Changing an antibody Fv against an ACT domain-containing protein

The target was an ACT domain-containing protein from an Elusimicrobiota bacterium.

Target sequence: MKIKAVDCLEWKAPNKPGELLRFAAAFKKKGVDMDILWNCGPHGLIGGAAKKPAKLAAALKELGVQAQACTGFHIMGKDKAGALVKVFEKLSAAGINVDFCTALAAKGKFAAVVWVKDGDVAMARKALKA

Starting Fv, with heavy (HC) and light (LC) chains each numbered sequentially: VH: EVKLHQSGAELVNPGASVKISCKAPGYSDTSRRTEWVKQRPGHGLEWIGEIYLNYLVANYNEKFKDKATFTADTSSNTAYMQLSSLTSDDSAVYYCAKDGFSYWGQGTTVTVSS VL: DIELTQSPSSMYASLGERVTITCKASQDIENYLNWFQQKPGKSPKTLIYHASNLYDGVPSRFSGSGSGQDYSLIISSLEFEDMGIYYCLQIEEKPRTFGGGTKLELK

Modelled complex:
Amino acid sequence: MKIKAVDCLEWKAPNKPGELLRFAAAFKKKGVDMDILWNCGPHGLIGGAAKKPAKLAAALKELGVQAQACTGFHIMGKDKAGALVKVFEKLSAAGINVDFCTALAAKGKFAAVVWVKDGDVAMARKALKA
Amino acid sequence: EVKLHQSGAELVNPGASVKISCKAPGYSDTSRRTEWVKQRPGHGLEWIGEIYLNYLVANYNEKFKDKATFTADTSSNTAYMQLSSLTSDDSAVYYCAKDGFSYWGQGTTVTVSS
Amino acid sequence: DIELTQSPSSMYASLGERVTITCKASQDIENYLNWFQQKPGKSPKTLIYHASNLYDGVPSRFSGSGSGQDYSLIISSLEFEDMGIYYCLQIEEKPRTFGGGTKLELK
């Protein structure tokens, strides 16, 4: 299991039809290739990380969006029962709350990203050896 | 051990600008947040702000938003802070820090002649 | 901004003495408090993170405690090398803010 700290951008957008399309279309137009993309519609939050970070930052600036930077923990491994339990156990033992987690599994592998409060990032890196 | 290397001491005239660098040779980290801190003799420490080098997204302490400008060279993992319109109040030791202040640079002394 | 008030501002202590330095925050900072040491002419060295977690390589005579608004750094048995200035730092919110420092000198 491989864990890496990854810088992401996070921004607000209205929770209505067409908003995610507006960003996706702008990213396509600007050649922004996302490694991570997530959306929490009820809270109006979109975020992620791009292969070429400067392109993502420029695209968001052109859309008039004020993005905040944050750090997530990218986790990759074999897709087996309880794969994330060790990660959550380490964070829990360190007193760290998970603010947001998304995980996908396909063809015997999984990928996940875990976000923590900004003040917990350094301690989470130590706890996860990331 | 992570070691942060800052550029050397600066003696400058009032009204000039100075640019301080902070580099972590051998530091392999996909998260590249760098913090900047000011320490004046007898005045303790003040947080100037932070920059995420990959996105060039900065958050400034309001007190310093018109004084400090953060830039970076992502290919060399080097953060920069430029201080503009220098006055005697800007004479201080400036530190960079990384990983939630776990690692600190050696400091850069800036002296603004009066 | 969150204010951090350290006490005492300076103190004298004898070798082997138990030393306690306090840091009071103007609001609940949920243990997002670091302690660091700075010796004359040297860069800061982080001792404690998240109120009570000892940083790697820091001697076990150092410990941190507290919660909410009230935090303490404790040196169980003072050694000569512990002279210097100690600062608290809150990282609960931005701007990050520092305590005024506690100068620890040999008696």
């Amino acid at each position: 299991m491989k864990i890496k700290a990854v810088d992401c951008l996070e921004w607000k957008a209205p929770n209505k039809p067409g908003e995610l399309l507006r960003f996706a279309a702008a990213f396509k137009k600007k050649g922004v290739d996302m490694d991570i993309l997530w959306n929490c519609g009820p809270h109006g939050l979109i975020g992620g990380a791009a292969k070429k970070p400067a392109k993502l930052a420029a695209a968001l600036k052109e859309l008039g969006v004020q993005a905040q930077a944050c750090t997530g923990f990218h986790i990759m491994g074999k897709d087996k029962a309880g794969a994330l339990v060790k990660v959550f156990e380490k964070l829990s033992a360190a007193g760290i709350n998970v603010d947001f987690c998304t995980a996908l599994a396909a063809k015997g592998k999984f990928a996940a990203v875990v976000w923590v409060k900004d003040g917990d990032v350094a301690m989470a890196r130590k706890a996860l050896k990331a | 051990e992570v070691k942060l290397h800052q550029s050397g001491a600066e003696l400058v005239n009032p009204g000039a600008s100075v640019k301080i660098s902070c580099k972590a040779p051998g530091y392999s980290d996909t998260s590249r947040r760098t913090e900047w801190v000011k320490q004046r003799p007898g005045h303790g420490l003040e947080w100037i702000g932070e920059i995420y080098l990959n996105y060039l997204v900065a958050n400034y302490n309001e007190k310093f938003k018109d004084k400090a400008t953060f830039t970076a060279d992502t290919s060399s993992n080097t953060a920069y802070m430029q201080l503009s319109s220098l006055t005697s109040d800007d004479s201080a030791v400036y530190y960079c820090a990384k990983d939630g202040f776990s690692y600190w640079g050696q400091g850069t002394t800036v002296t603004v002649s009066s | 901004d969150i204010e951090l008030t350290q006490s005492p501002s300076s103190m004298y202590a004898s070798l082997g003495e138990r030393v306690t330095i306090t840091c009071k925050a103007s609001q609940d900072i949920e243990n997002y408090l670091n302690w660091f040491q700075q010796k004359p002419g040297k860069s800061p060295k982080t001792l404690i993170y998240h109120a009570s977690n000892l940083y790697d390589g820091v001697p076990s005579r150092f410990s941190g405690s507290g919660s909410g608004q009230d935090y303490s750094l404790i040196i169980s048995s003072l050694e000569f090398e512990d002279m210097g200035i100690y600062y608290c730092l809150q990282i609960e919110e931005k701007p990050r803010t520092f305590g005024g420092g506690t100068k620890l000198e040999l008696k």

Every structure and binding outcome here came from a model, and none was measured.

We began with two changes, HC Tyr55 to Phe and HC Asp99 to Asn. The tyrosine had hydrogen-bonded to the backbone of target Asp7 and Ala50, while the aspartate paired with target Arg125. Swapped into the parent, our best design so far, they impaired predicted binding. Phe55 still lay against the target but lacked those hydrogen bonds, and Asn99 gave up the salt bridge. Either loss could have mattered.

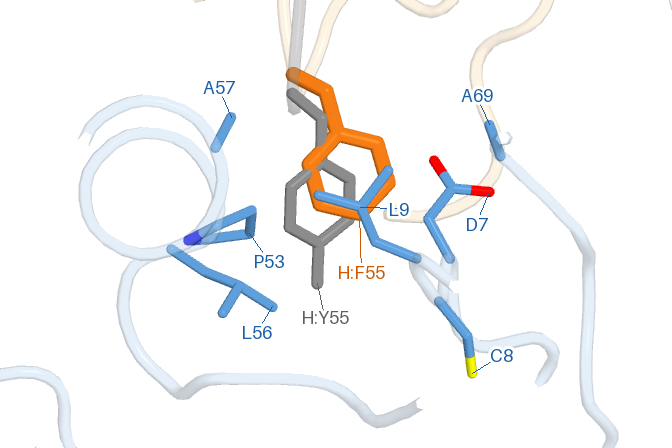
HC Tyr55 to Phe near target Asp7, Leu9 and Pro53, with the old side chain gray, the new one orange and target residues blue. Each close-up shows one of several predicted models, with close polar atoms joined by dashes; the discussion ignores those that don't recur across predictions.

The next candidate changed LC Glu30 and LC Lys94 to Gln. Glu30 had formed a salt bridge with target Lys117, and Lys94 only grazed target Asp118. Per the model, the pair probably lowered affinity sharply. No reliable complex emerged, so we could only suspect that these charges helped engage the target's charged loop.

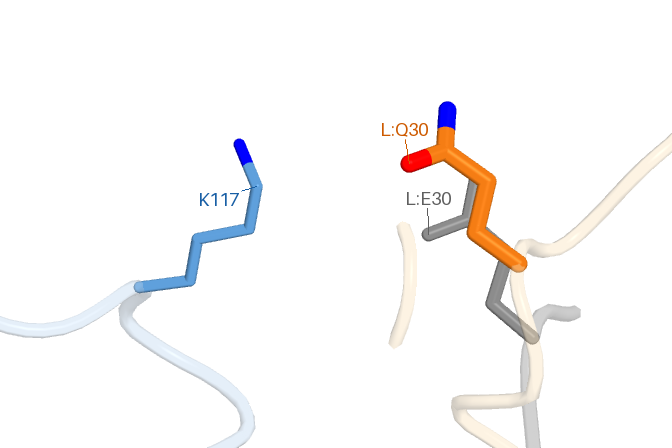
LC Glu30 to Gln, shown with target Lys117.

Then came LC Arg96 to Val, at a CDR-L3 position that formed a salt bridge with target Asp118. Taken on its own, it appeared to strongly disfavor predicted binding. The model could not place the Fv with confidence. Valine is short and uncharged, so it presumably left Asp118 without an important partner.

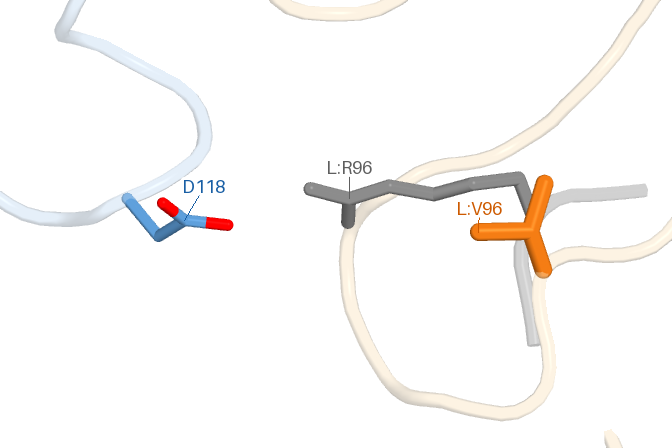
LC Arg96 to Val, shown with target Asp118.

We next combined HC Arg32 to Asn with HC Asp99 to Asn. Arg32 had bonded to target Asp7 through its backbone, and Asp99 touched target Ala122 and Arg125. In the parent, these changes boosted predicted binding, and both were carried forward. Asn32 preserved the backbone bond, while Asn99 kept only the Ala122 contact. The contacts did not explain the gain, but the salt bridge to Arg125 seemed dispensable here.

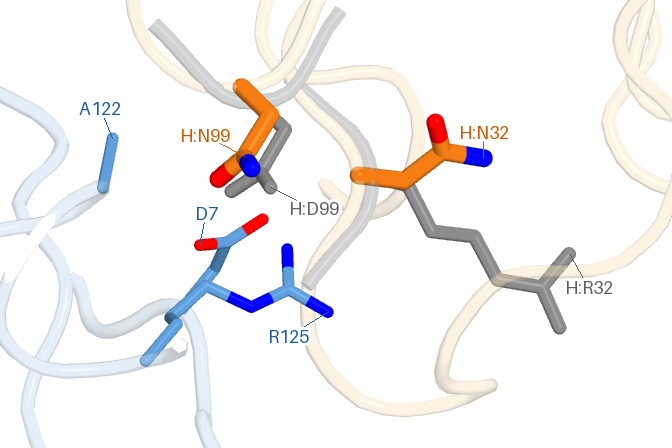
HC Asp99 to Asn and HC Arg32 to Asn, with target Asp7, Ala122 and Arg125.

HC Tyr55 to Phe now returned by itself. This CDR-H2 tyrosine bonded to the backbone of target Asp7 and rested against Cys8, Leu9, Pro53 and Leu56. Per the model, the change probably lowered affinity. The ring shifted from Leu56 toward target Ala57 and Ala69, and HC Thr30 and Ser31 lost hydrogen bonds. The hydroxyl likely anchored the ring by satisfying an exposed backbone group.

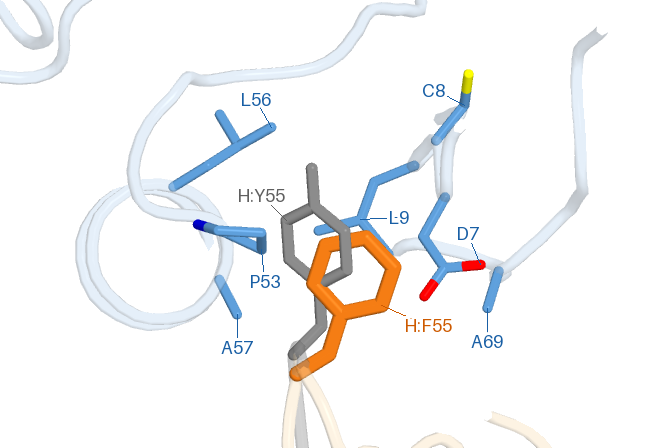
HC Tyr55 to Phe, among target Asp7, Cys8, Leu9, Pro53 and Leu56.

In CDR-L2, LC Tyr55 to Glu replaced a residue with no stable target contact. On its own, it appeared to favor binding in the model, and it joined the parent. Glu55 took over from LC Asp56 as the salt-bridge partner of target Lys126, which also gained contacts with HC Ser102 and LC Tyr49. An acid at this position may have held the flexible lysine where its neighbors could reach it.

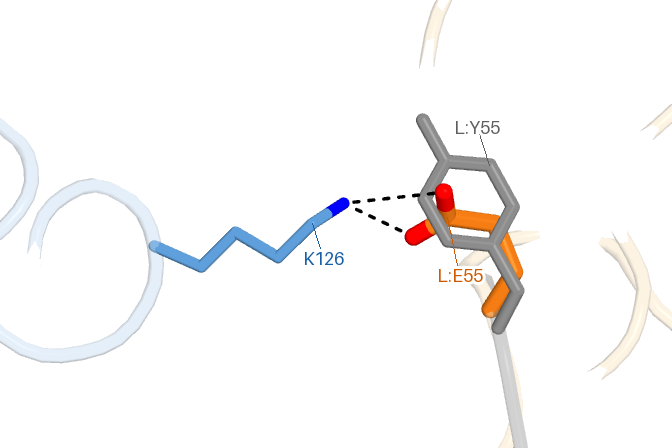
LC Tyr55 to Glu, shown with target Lys126.

HC Ser102 to Glu altered the serine that now hydrogen-bonded to target Lys126. Swapped in, it left predicted binding about the same, so the parent stayed. Glu102 did form a salt bridge, but the lysine already had an acidic partner, and another perhaps only repaid the cost of shedding its water.

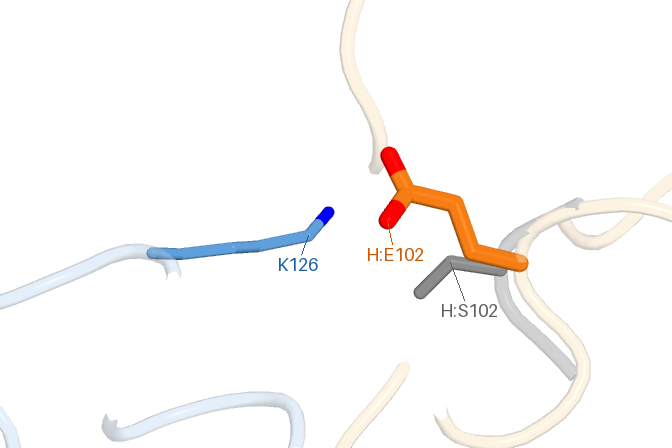
HC Ser102 to Glu, shown with target Lys126.

The following candidate was HC Tyr52 to His, where the ring lay against target Asp7 and Ala69. Per the model, affinity probably fell a long way. Histidine kept only the Ala69 contact, and HC Tyr27 and Thr30 lost bonds to the target. The larger ring may have both covered this surface and helped position the neighboring loop.

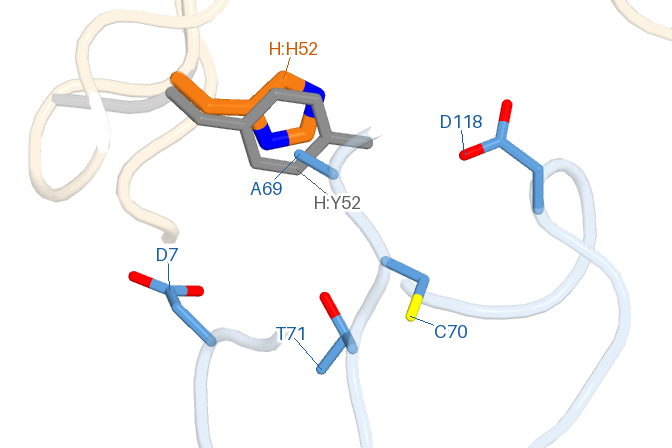
HC Tyr52 to His, near target Asp7, Ala69 and Cys70.

We then paired HC Ser31 to Tyr with LC His50 to Tyr. The serine had touched target Ala5 and Val6 and bonded to Asp7, and the histidine rested on target Met123. Together they appeared to strongly disfavor predicted binding. Tyr50 stayed on Met123, while Tyr31 reached target Thr71, Val121 and Arg125 but lost the Asp7 bond. Bulk at HC position 31 was a plausible cause, though it was not tested alone.

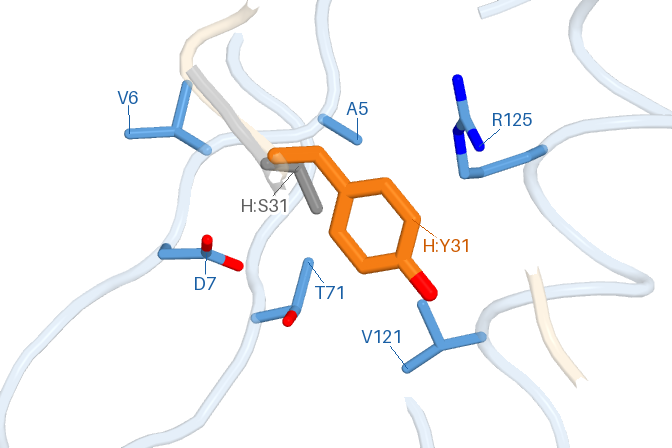
HC Ser31 to Tyr, with target Ala5, Asp7, Thr71, Val121 and Arg125.

Next door, HC Thr30 to Leu replaced a residue that touched target Val6 and bonded to the backbone of Ala5 and Asp7. In the parent, this impaired predicted binding. Leu30 left that strand and merely brushed target Arg125, and HC Ser31 lost its Asp7 bond. A small hydroxyl-bearing residue probably helped CDR-H1 lie close along the strand.

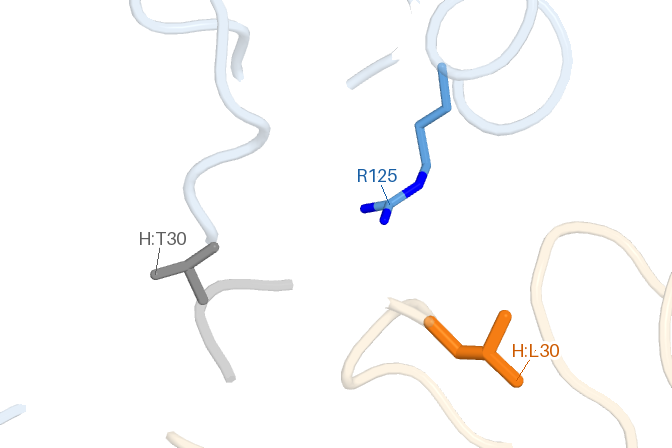
HC Thr30 to Leu near target Arg125, with the old binder laid onto the new pose.

Another candidate combined HC Tyr52 to Asn with HC Asn99 to Glu. These residues had rested on target Asp7 and Ala69, and on target Ala122, respectively. Per the model, the pair probably lowered affinity. Asn52 hydrogen-bonded to Asp7 and Glu99 paired with target Arg125, yet HC Tyr27 and Thr30 lost contacts. The new polar bonds apparently could not offset the missing ring and the disturbed loop.

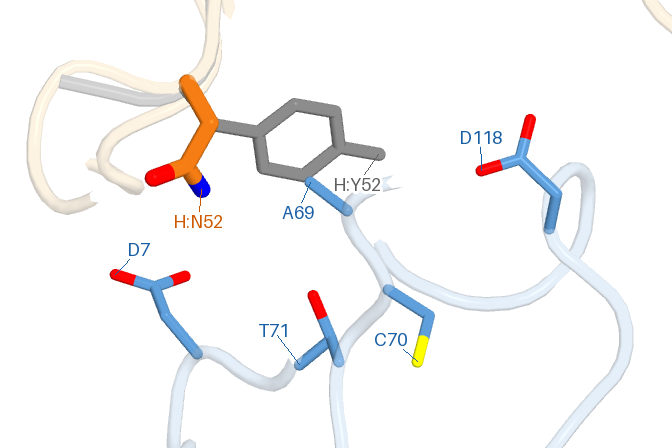
HC Tyr52 to Asn, near target Asp7, Ala69 and Cys70.

On the light chain we tried LC Tyr32 to Phe with LC Glu55 to Ala. Tyr32 lay across target Lys117, Gly119 and Asp120 and bonded to Asp120, while Glu55 paired with target Lys126. Together, the changes appeared to heavily disfavor predicted binding. Phe32 kept the packing, but both polar links vanished. LC His50 and Asp56 stepped in as partners, seemingly without making up the loss.

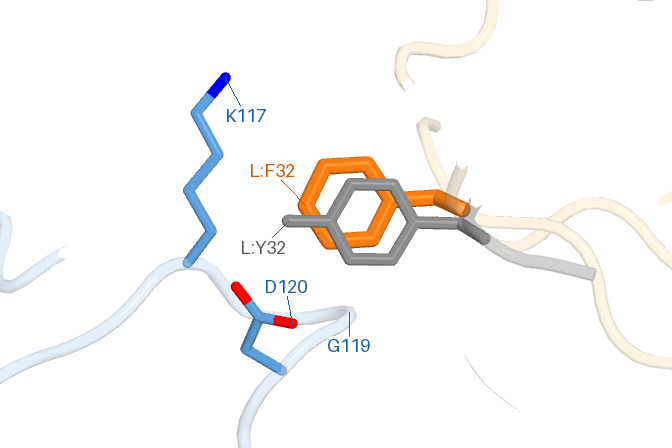
LC Tyr32 to Phe, with target Lys117, Gly119 and Asp120.

HC Ser31 to Val then came with HC Tyr55 to Thr. Both original residues hydrogen-bonded to target Asp7, and the tyrosine also covered the patch around Leu9 and Pro53. Swapped in, they impaired predicted binding. Val31 packed against the strand without bonding to it, and Thr55 reached only Leu9 and Pro53. Lost bonds and reduced coverage could both have contributed.

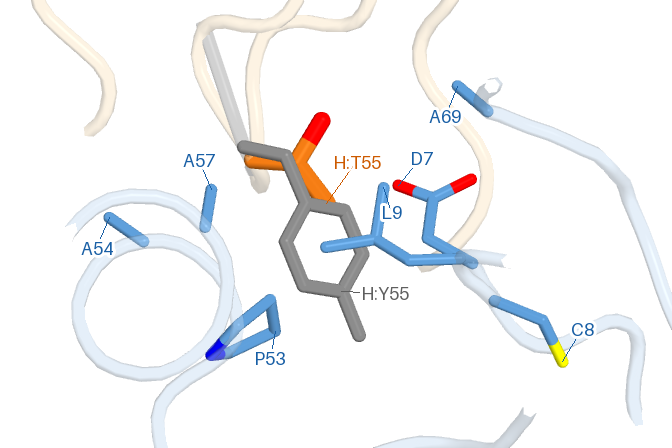
HC Tyr55 to Thr, near target Asp7, Leu9, Pro53 and Ala54.

Within CDR-H2, we changed both HC Tyr52 and HC Asn54 to Ile. They had touched target Asp7 and Ala69, and target Pro53, respectively. Per the model, affinity probably dropped steeply. There was no trustworthy pose to inspect. Losing Tyr52 fitted the earlier results, although two branched side chains might also have distorted the loop.

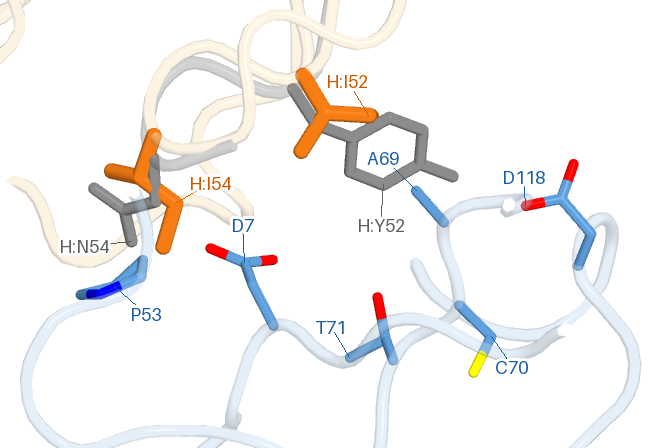
HC Tyr52 to Ile and HC Asn54 to Ile, with target Asp7, Pro53 and Ala69.

HC Tyr52 to His and HC Tyr55 to Phe were next combined, altering the rings that lay against target Asp7, Ala69 and the Pro53 patch. Together they appeared to strongly disfavor predicted binding. His52 bonded to Asp7, but Phe55 lacked the backbone bond and HC Thr30 again lost strand contacts. Neither change seemed to compensate for the other.

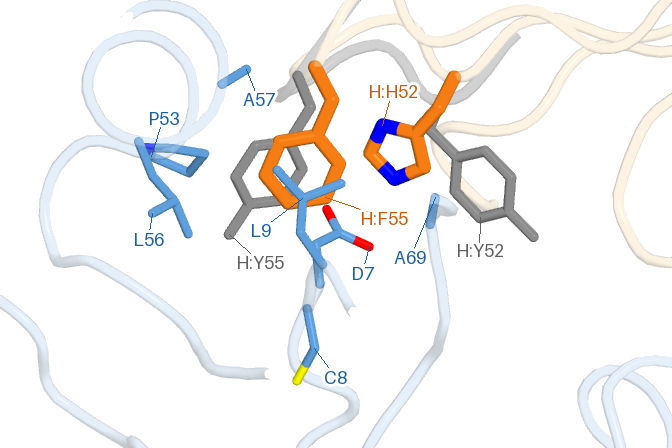
HC Tyr55 to Phe and HC Tyr52 to His, with target Asp7, Leu9, Pro53 and Ala69.

We also paired HC Asn54 to Leu with LC Tyr32 to Arg. The asparagine had touched target Pro53, and the tyrosine bonded to target Asp120. In the parent, the changes boosted predicted binding, and both were kept. Leu54 offered Pro53 a nonpolar surface. Arg32 preserved the packing and formed a salt bridge with Asp120, although it sat near the like charge of target Lys117, which lost its bridge to LC Glu30. Either improved match could have driven the gain.

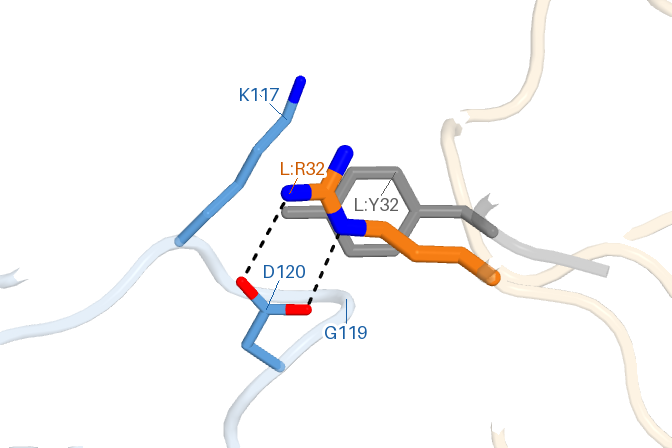
LC Tyr32 to Arg, with target Lys117, Gly119 and Asp120.

In CDR-H3, HC Asn99 and HC Gly100 both became Ser. Asn99 had rested on target Ala122, which Gly100 scarcely reached. Per the model, this probably lowered affinity greatly. Both serines only skimmed Ala122, and HC Thr30 lost its hold on the strand. The loop may have needed asparagine's reach or glycine's flexibility.

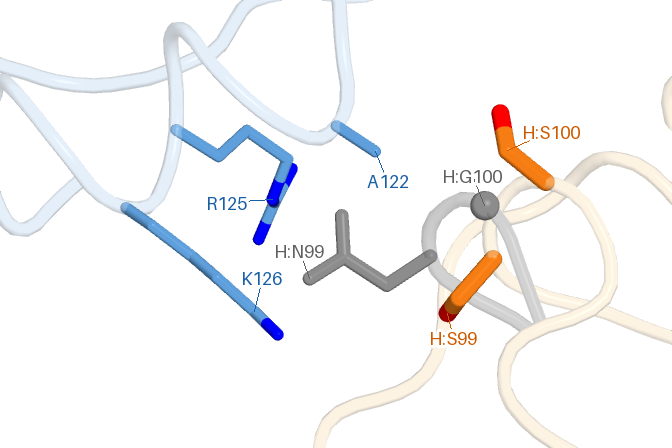
HC Asn99 to Ser and HC Gly100 to Ser, with target Ala122, Arg125 and Lys126.

The best design overall carried HC Arg32 to Asn, Asn54 to Leu and Asp99 to Asn, with LC Tyr32 to Arg and Tyr55 to Glu. It was predicted to bind far better than the start, with a confidently modelled interface.

Final sequence: VH: EVKLHQSGAELVNPGASVKISCKAPGYSDTSNRTEWVKQRPGHGLEWIGEIYLLYLVANYNEKFKDKATFTADTSSNTAYMQLSSLTSDDSAVYYCAKNGFSYWGQGTTVTVSS VL: DIELTQSPSSMYASLGERVTITCKASQDIENRLNWFQQKPGKSPKTLIYHASNLEDGVPSRFSGSGSGQDYSLIISSLEFEDMGIYYCLQIEEKPRTFGGGTKLELK

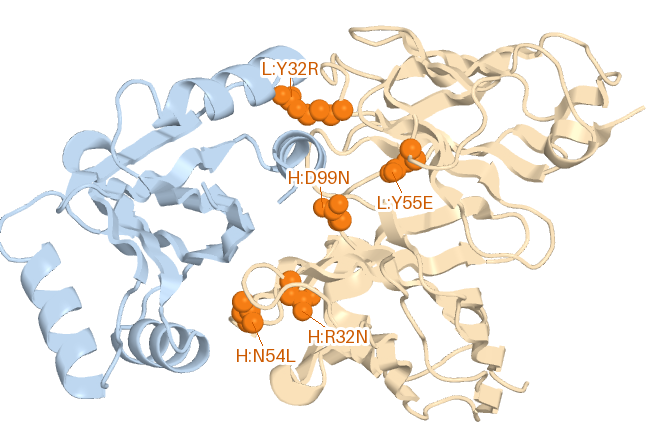
The final complex, with the target pale blue, the binder pale orange and side chains that differ from the start as orange spheres.

So what did the predictions favor against this target? Along the target strand from Ala5 to Asp7, they favored small hydrogen-bonding residues, HC Thr30 and Ser31. Beside these, they favored tyrosines at HC 52 and 55, the first covering target Asp7 and Ala69 and the second supplying both a ring and a hydroxyl. Leucine at HC 54 suited target Pro53, though it was only tested alongside another change.

Across the target's charged loop and helix, they favored complementary partners: LC Arg96 for Asp118, LC Glu55 for Lys126 and, again from a paired change, LC Arg32 for Asp120. The best design kept neutral Asn99 and flexible Gly100 in the heavy chain, next to target Ala122.

The models argued against replacing either HC tyrosine, putting bulky or nonpolar residues at HC 30 and 31, or stripping charges from the light chain's contact surface. They also gave no reason to add salt bridges for their own sake, since an extra acid at target Lys126 brought no predicted gain.